User: The target is a DUF1311 domain-containing protein.

Target sequence: MRAYILTIALALSTSSSFAVSTCDSMPTKNQRMDCWSNLIGDYQREAEEYAFAVQESKKVPANVKHAVEEKHQAISNDANARCRKDELGYPENTCYIQQIQMFKDFTYKQTSKFGVPDKRLN

Starting antibody Fv, each chain numbered sequentially: VH: EVQLVQSGAEVKKPGESLKISCKGSGYNFTYYKIGWVRQMPGEGLEWLGIILPGSGLKKYSPSFQGQVTISVDKSINTAYLHWSSLKASDTAMYFCARQPLFPGIKPPPDEDSNPWGQGTLVTVSS VL: EIQMTQSPSTLSASVGDRVTITCRASQSVNNNVAWYQQKPGKAPKLLIYKASNLQSGVPSRFSASGSGTEFTLTISGLQPDDFATYYCQQHGLYTSAFGQGTKVEIK

Predicted complex (target, then binder):
Amino acid sequence: MRAYILTIALALSTSSSFAVSTCDSMPTKNQRMDCWSNLIGDYQREAEEYAFAVQESKKVPANVKHAVEEKHQAISNDANARCRKDELGYPENTCYIQQIQMFKDFTYKQTSKFGVPDKRLN
Amino acid sequence: EVQLVQSGAEVKKPGESLKISCKGSGYNFTYYKIGWVRQMPGEGLEWLGIILPGSGLKKYSPSFQGQVTISVDKSINTAYLHWSSLKASDTAMYFCARQPLFPGIKPPPDEDSNPWGQGTLVTVSS
Amino acid sequence: EIQMTQSPSTLSASVGDRVTITCRASQSVNNNVAWYQQKPGKAPKLLIYKASNLQSGVPSRFSASGSGTEFTLTISGLQPDDFATYYCQQHGLYTSAFGQGTKVEIK
């Protein structure tokens, strides 16, 4: 494992496009796959934690909580419908990440007026 | 290889404290939820709660809220189930199980693997 | 607080039979349902994830279907190894629930 790809604590200071470019520059197919798997894992965890913040809010109405949960659960189906497929038949990684970011944007638009902290960037 | 390894069987008396563990290996511990499940002798499976190891965020089943504490030490990839004061009715088999963050079609490698720990038998008797 | 109602509670069958087990969710859970097999003294074994997807290494005689509130597990051509207890499980964002189980017994 290349340590300074894992020191992508730098990725916290960079855009999604920069982190995407870093994974594709790995020298072997397995290293590229591992890099992408970790990056997708980070985006999934961030989205899950945003959804948790919504569900734990005492101020967000039940119908808005349901809408956020439904949108969160739909990410994979949306990616399947919208994204080009990779060589294994899965949605391409950057498009999948974009679907996760669209979920974060939806969640912000639905919940910021109820005082839920903006988690679109972390 | 993805594994969840639980601490060994426990024989305790009512009123004693207990903390049982579930150690994950072979995967990135913070990319999955850890759930705890109880099975009383001769009974079905009961969900106790989940934890997100990255943040420590947790949710309990309403039936178990306040009766146990779920926690994690992500530096050693270990989740815990903790009783401050055991009761005889806590006698059961306890499982940890890994749960994906996004149930979906686009998994990371080994996403469709949802391993369970081997179980920890807790016996509480006078 | 989604409840999963599983039926039947007990099912007597012979080797070679086709058996069907059902779960009903108290509200829509889309396709976020798993099916497990459990034998005495062992951890549950995942058979089906996301309502209909067969887990790697599970024999093709196992199949499942459903979405929303109604889910089924089917075993076509029951084998001696299949006598066990079966559970459905719903996975929500923050919560989970099991059906009460179906014990498949030799007739």

Expert: The structures, and every verdict on whether binding rises, falls or holds, come from computation rather than measurement.

User: Heavy-chain Phe102 rests against the target's Gln44, Ala47, His72, Ile75 and Ile100. Heavy-chain Lys106 pairs with Asp86 and contacts Tyr90, Pro91, Asn93 and Tyr96. What do Phe102→Ser and Lys106→Gly do?

Expert: They are predicted to weaken binding, so the starting design stays. No reliable pose emerges, probably because CDR-H3 gives up both a large hydrophobic surface and a salt bridge.

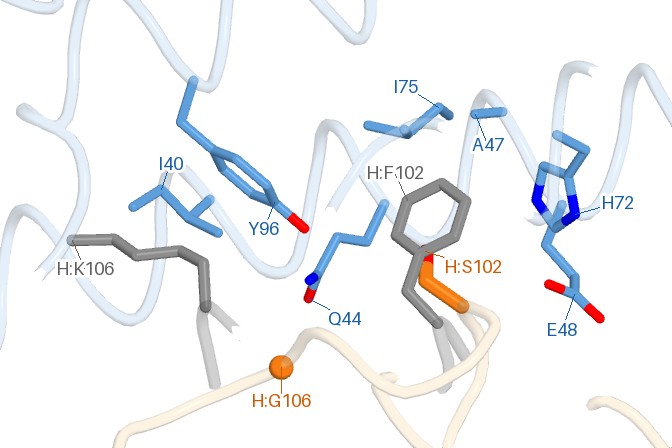
Heavy-chain Phe102→Ser and Lys106→Gly on the earlier pose near target Gln44, His72 and Tyr96, with old side chains gray, new ones orange and target residues blue. Here and below, any dashes link polar atoms that lie close in one sampled model; the discussion ignores those that don't recur across predictions.

User: What about heavy-chain Tyr31→His and Pro103→Gly? Tyr31 contacts the target's Asn38, Gly41 and Asp42, while Pro103 grazes Gln73 and Ser76.

Expert: This variant is predicted to bind much more tightly and becomes the best design so far. His31 hydrogen-bonds to both the side chain and backbone of Asp42, and CDR-H2 gains contacts with target Glu49 and Phe52. Gly103 makes little contact but may relax CDR-H3. Either substitution could be responsible.

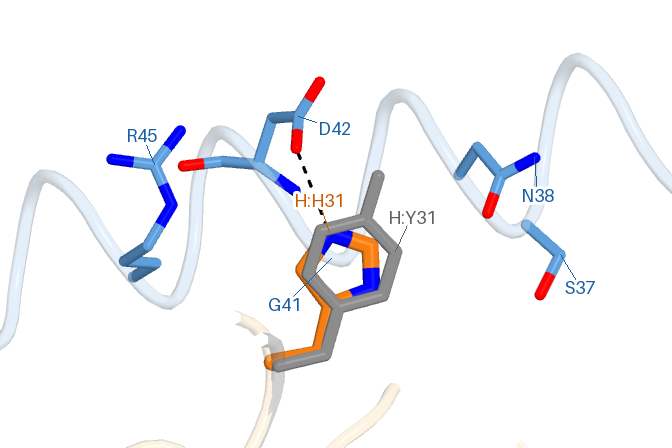
Heavy-chain Tyr31→His beside target Asn38, Gly41 and Asp42.

User: From there, how do heavy-chain Ser55→Trp and Ile105→Trp fare? Ser55 hydrogen-bonds to the target's Glu49, and Ile105 touches Gln44.

Expert: The pair is predicted to diminish binding and is dropped. Trp55 lies against Glu49 and Lys119, and Trp105 reaches Ser76. The hydrogen bonds to Glu49 vanish, as does heavy-chain Leu52's contact with target Phe52, and added bulk apparently cannot compensate.

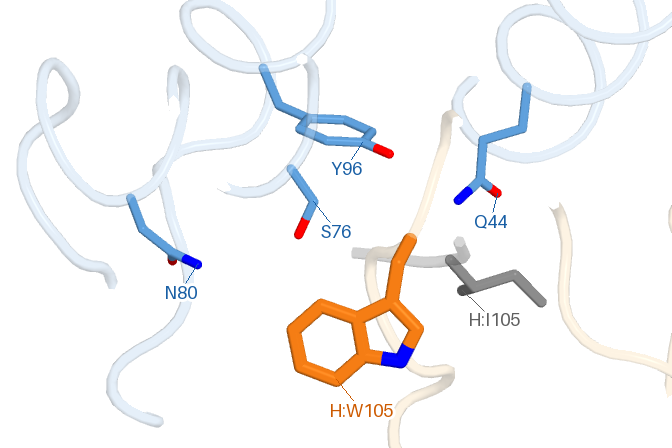
Heavy-chain Ile105→Trp near target Gln44, Ser76 and Tyr96.

User: Heavy-chain Lys33 forms a salt bridge with the target's Glu48, and heavy-chain Leu101 packs against Gln44, Arg45 and Glu48. What happens with Lys33→Ser and Leu101→Phe?

Expert: Binding is predicted to weaken sharply, so neither is kept. Ser33 hardly reaches Glu48, and Phe101 touches only Gln44 and Arg45. Leaving Glu48 without its charged partner is a likely cause, though this variant cannot separate the two effects.

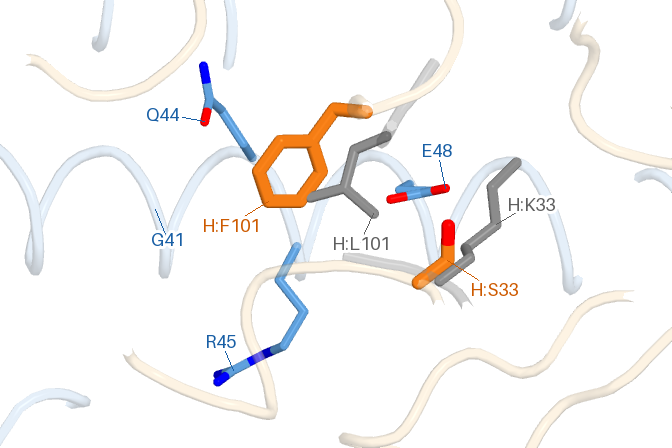
Heavy-chain Lys33→Ser and Leu101→Phe near target Gln44, Arg45 and Glu48.

User: And heavy-chain Leu52→Pro with Ser55→Glu? Both CDR-H2 residues contact the target's Glu49, and Leu52 also meets Phe52.

Expert: They are predicted to be highly damaging and are discarded. Neither new residue holds a lasting contact. Proline probably cannot fill leucine's space, and glutamate may be repelled by Glu49.

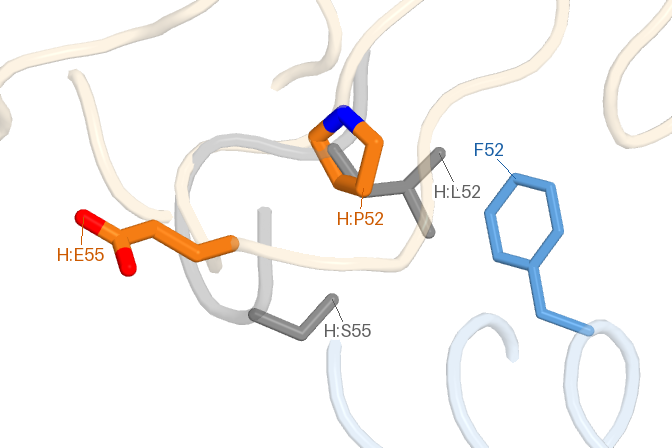
Heavy-chain Leu52→Pro and Ser55→Glu near target Phe52, with the old binder laid onto the new pose.

User: Heavy-chain Lys59 touches the target's Phe52 and pairs with Glu56, while heavy-chain Gly103 only skims the surface. What of Lys59→His and Gly103→Ser?

Expert: These are predicted to be tolerated, with no clear gain, so the best design so far stands. His59 replaces the salt bridge with a hydrogen bond to Glu56, and Ser103's backbone bonds to target Ser76. The new polar contacts may offset the lost charge pairing.

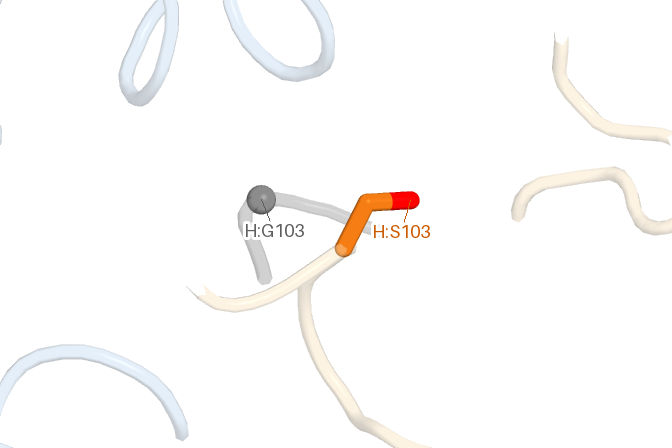
Heavy-chain Gly103→Ser, with the old binder laid onto the new pose and no target residue close enough to draw.

User: How about heavy-chain Leu101→Glu and Phe102→Glu? Leu101 lies on the target's Gln44, Arg45 and Glu48. Phe102 now touches His72 and Gln73, and its backbone bonds to Glu48.

Expert: The variant is predicted to bind far more weakly and is set aside. It has no dependable pose, but two negative charges replacing hydrophobic groups beside Glu48 would plausibly be repelled and costly to bury.

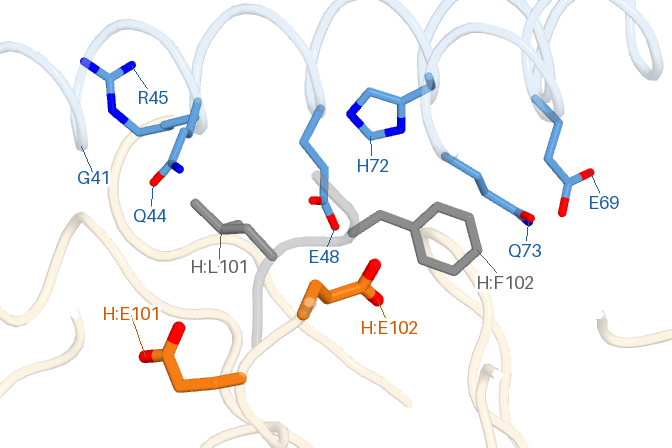
Heavy-chain Leu101→Glu and Phe102→Glu on the earlier pose, near target Arg45, Glu48 and His72.

User: Heavy-chain Ile105 touches the target's Gln44, and light-chain Leu93 touches Glu48 and Ala51. What follows from Ile105→Ala and Leu93→Lys?

Expert: Predicted binding is about unchanged, and neither is adopted. Ala105 meets target Tyr96, which heavy-chain Lys106 leaves. Lys93 forms a salt bridge with Glu69 and a hydrogen bond with His72, apparently trading one set of contacts for a comparable one.

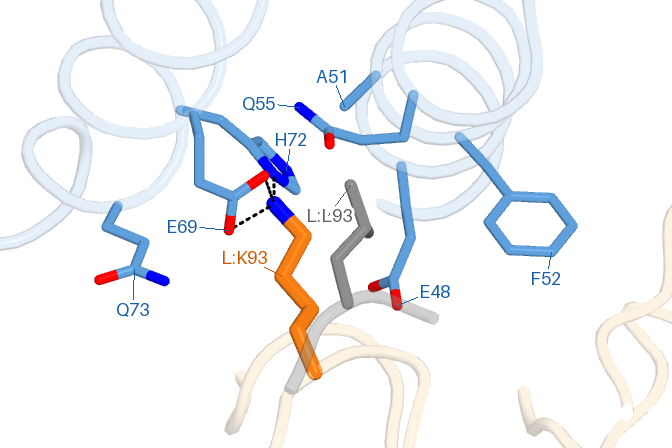
Light-chain Leu93→Lys among target Glu48, Ala51, Glu69 and His72.

User: Heavy-chain His31 hydrogen-bonds to the target's Asp42, and light-chain Asn30 to Gln73. What do His31→Leu and Asn30→Leu do?

Expert: They are predicted to diminish binding greatly and are not retained. Leu31 touches only target Gly41, and Leu30 merely rests on Gln73. Leucine's side chain cannot hydrogen-bond, which probably leaves these polar partners unsatisfied.

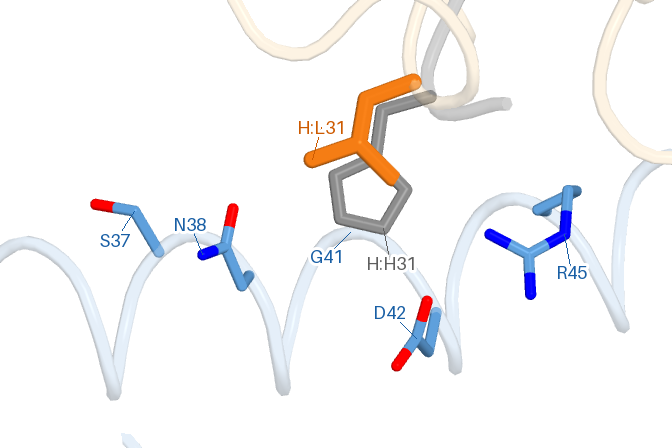
Heavy-chain His31→Leu beside target Asn38, Gly41 and Asp42.

User: What about heavy-chain Leu52→Pro alone, where leucine contacts the target's Glu49 and Phe52?

Expert: It is predicted to weaken binding, so leucine stays. Pro52 keeps no steady contact, and nearby heavy-chain Ser55 loses a hydrogen bond to Glu49. Leucine seems to supply packing and support the loop. The larger loss in the earlier pair suggests that Ser55→Glu adds harm of its own.

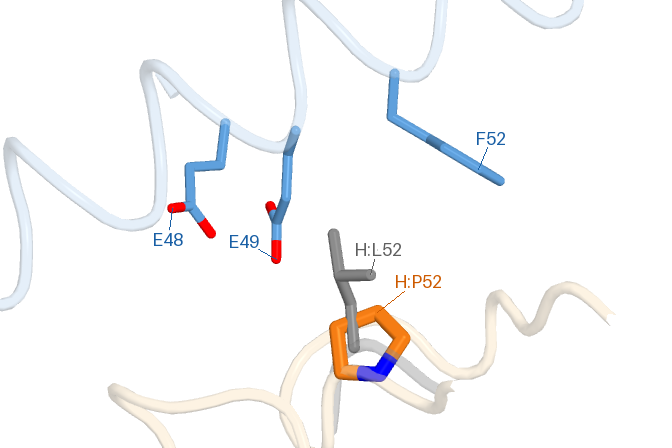
Heavy-chain Leu52→Pro near target Glu48, Glu49 and Phe52.

User: The backbone of heavy-chain Gly104 hydrogen-bonds to the target's Gln44 and Tyr96. How does Gly104→Tyr fare?

Expert: It is predicted to leave binding much the same and is not carried forward. Tyr104 only brushes the target and loses those bonds, while heavy-chain Ile105 gains contacts with Pro91 and Tyr96. The loop seems able to rearrange and compensate.

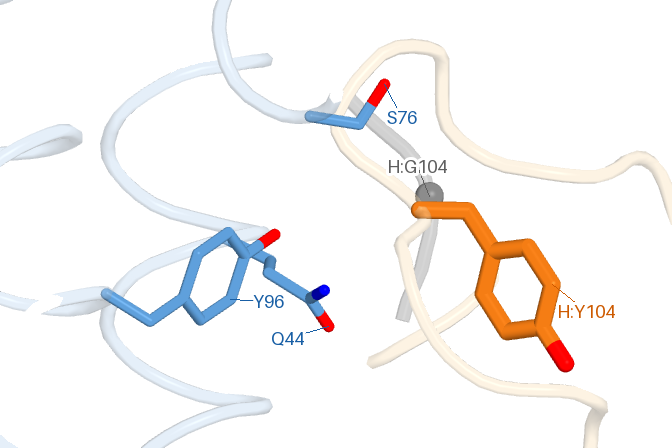
Heavy-chain Gly104→Tyr near target Gln44, Ser76 and Tyr96.

User: And heavy-chain Leu101→Phe with Phe102→Leu? Leu101 sits on the target's Gln44, Arg45 and Glu48, and Phe102 on His72 and Gln73.

Expert: The exchange is predicted to strengthen binding, making this the best design so far. Phe101 keeps all three partners, while Leu102 retains Gln73 and the backbone bond to Glu48. The contacts do not explain the gain, though the shapes may fit better. Phe101's presence here also points to Lys33→Ser as the likelier cause of that earlier loss.

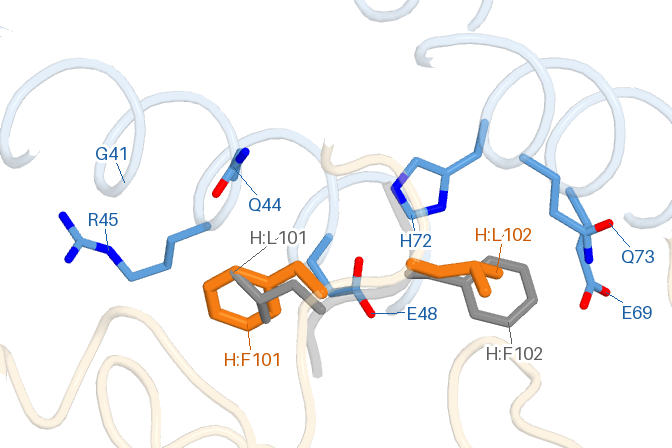
Heavy-chain Leu101→Phe and Phe102→Leu near target Gln44, Arg45, Glu48 and Gln73.

User: With heavy-chain Phe101 against the target's Gln44, Arg45 and Glu48, what does Phe101→Tyr do?

Expert: Tyrosine is predicted to bind more weakly, so phenylalanine remains. The ring touches the same residues. Elsewhere, heavy-chain Lys106 gains a salt bridge to Asp86 and heavy-chain Pro108 loses Tyr90. The cause is unclear, but the hydroxyl may be awkward to accommodate.

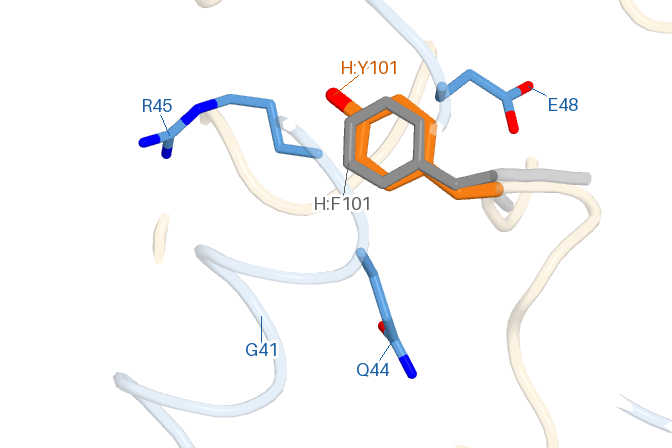
Heavy-chain Phe101→Tyr beside target Gln44, Arg45 and Glu48.

User: Heavy-chain Gly103 lies loosely near the target's His72 and Ser76, and heavy-chain Ile105's backbone bonds to Tyr96. What about Gly103→Tyr and Ile105→Gln?

Expert: Together they are predicted to be damaging and are dropped. Tyr103 finds no stable partner, Gln105 touches target Gln44, and heavy-chain Leu102 loses its hold on Glu48 and Gln73. A bulky ring at 103 may displace the loop, although Gln105 could contribute.

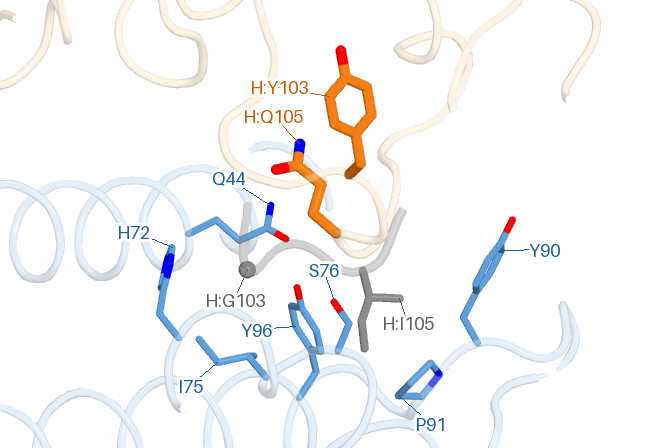
Heavy-chain Gly103→Tyr and Ile105→Gln near target Gln44, His72, Ser76 and Tyr96.

User: Heavy-chain Leu52 now contacts the target's Glu48, Glu49 and Phe52, while light-chain Asn32 grazes Gln73. What happens with Leu52→Asp and Asn32→Ile?

Expert: Binding is predicted to weaken severely, and both are rejected. No trustworthy pose results. Aspartate is the likelier cause, since it would remove hydrophobic packing and put negative charge beside two glutamates.

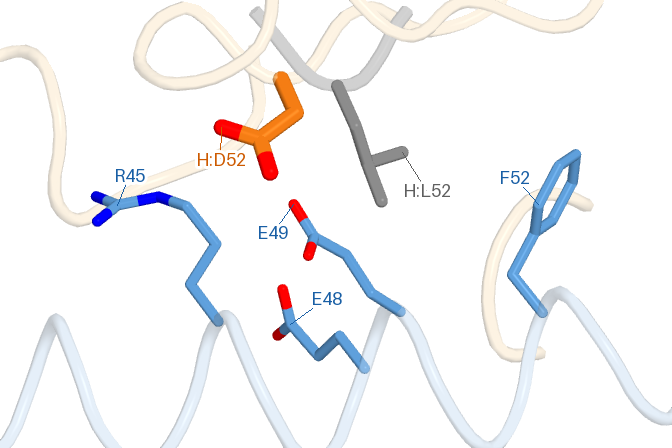
Heavy-chain Leu52→Asp near target Glu48, Glu49 and Phe52.

User: Light-chain Tyr94 lies against the target's Phe52 and Gln55 and hydrogen-bonds to Glu56. How does Tyr94→Thr fare?

Expert: It is predicted to boost binding and joins the best design so far. Thr94 packs against all three residues without that hydrogen bond, and heavy-chain Lys59 gains packing with Glu56. The smaller side chain may let both chains settle closer.

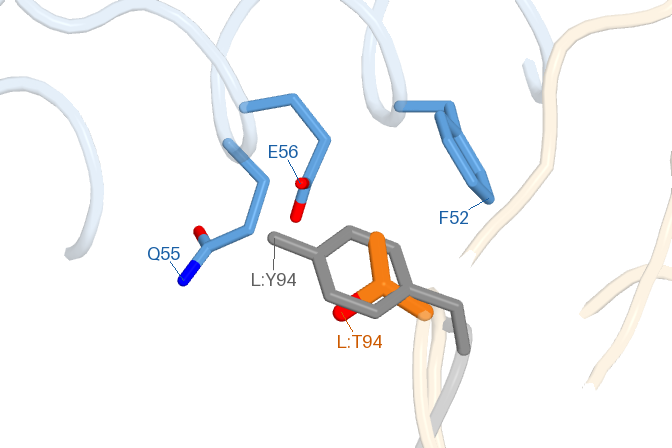
Light-chain Tyr94→Thr beside target Phe52, Gln55 and Glu56.

User: Which design is best overall?

Expert: The one combining heavy-chain Tyr31→His, Leu101→Phe, Phe102→Leu and Pro103→Gly with light-chain Tyr94→Thr. It is predicted to bind far more tightly than the start, with a confidently modelled interface.

Its sequence: VH: EVQLVQSGAEVKKPGESLKISCKGSGYNFTHYKIGWVRQMPGEGLEWLGIILPGSGLKKYSPSFQGQVTISVDKSINTAYLHWSSLKASDTAMYFCARQPFLGGIKPPPDEDSNPWGQGTLVTVSS VL: EIQMTQSPSTLSASVGDRVTITCRASQSVNNNVAWYQQKPGKAPKLLIYKASNLQSGVPSRFSASGSGTEFTLTISGLQPDDFATYYCQQHGLTTSAFGQGTKVEIK

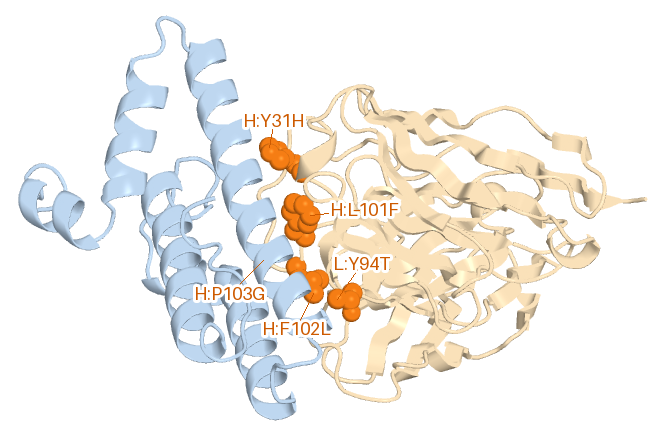
The final complex, with the target pale blue, the binder pale orange and side chains that differ from the start as orange spheres.

User: What does this target want from a binder?

Expert: The predictions favor polar partners for the acidic helical face running from its Asp42 to Glu56. On the heavy chain, that means His31 for Asp42, Lys33 for Glu48, Ser55 for Glu49, and Lys59 or another hydrogen-bond donor for Glu56.

They also favor hydrophobic packing, with heavy-chain Leu52 and Leu57 against the target's Phe52, and heavy-chain Phe101 and Leu102 against Gln44, Arg45, Glu48 and Gln73. Heavy-chain 103 seems best kept small. On the light chain, compact Thr94 suits the target's Phe52 and Gln55, and Asn30 supplies a hydrogen bond to Gln73.

They disfavor proline at heavy-chain 52 and tyrosine at heavy-chain 101. Paired substitutions further suggest avoiding acidic side chains near the target's Glu48 and Glu49, and not trading hydrogen bonds for hydrophobic bulk.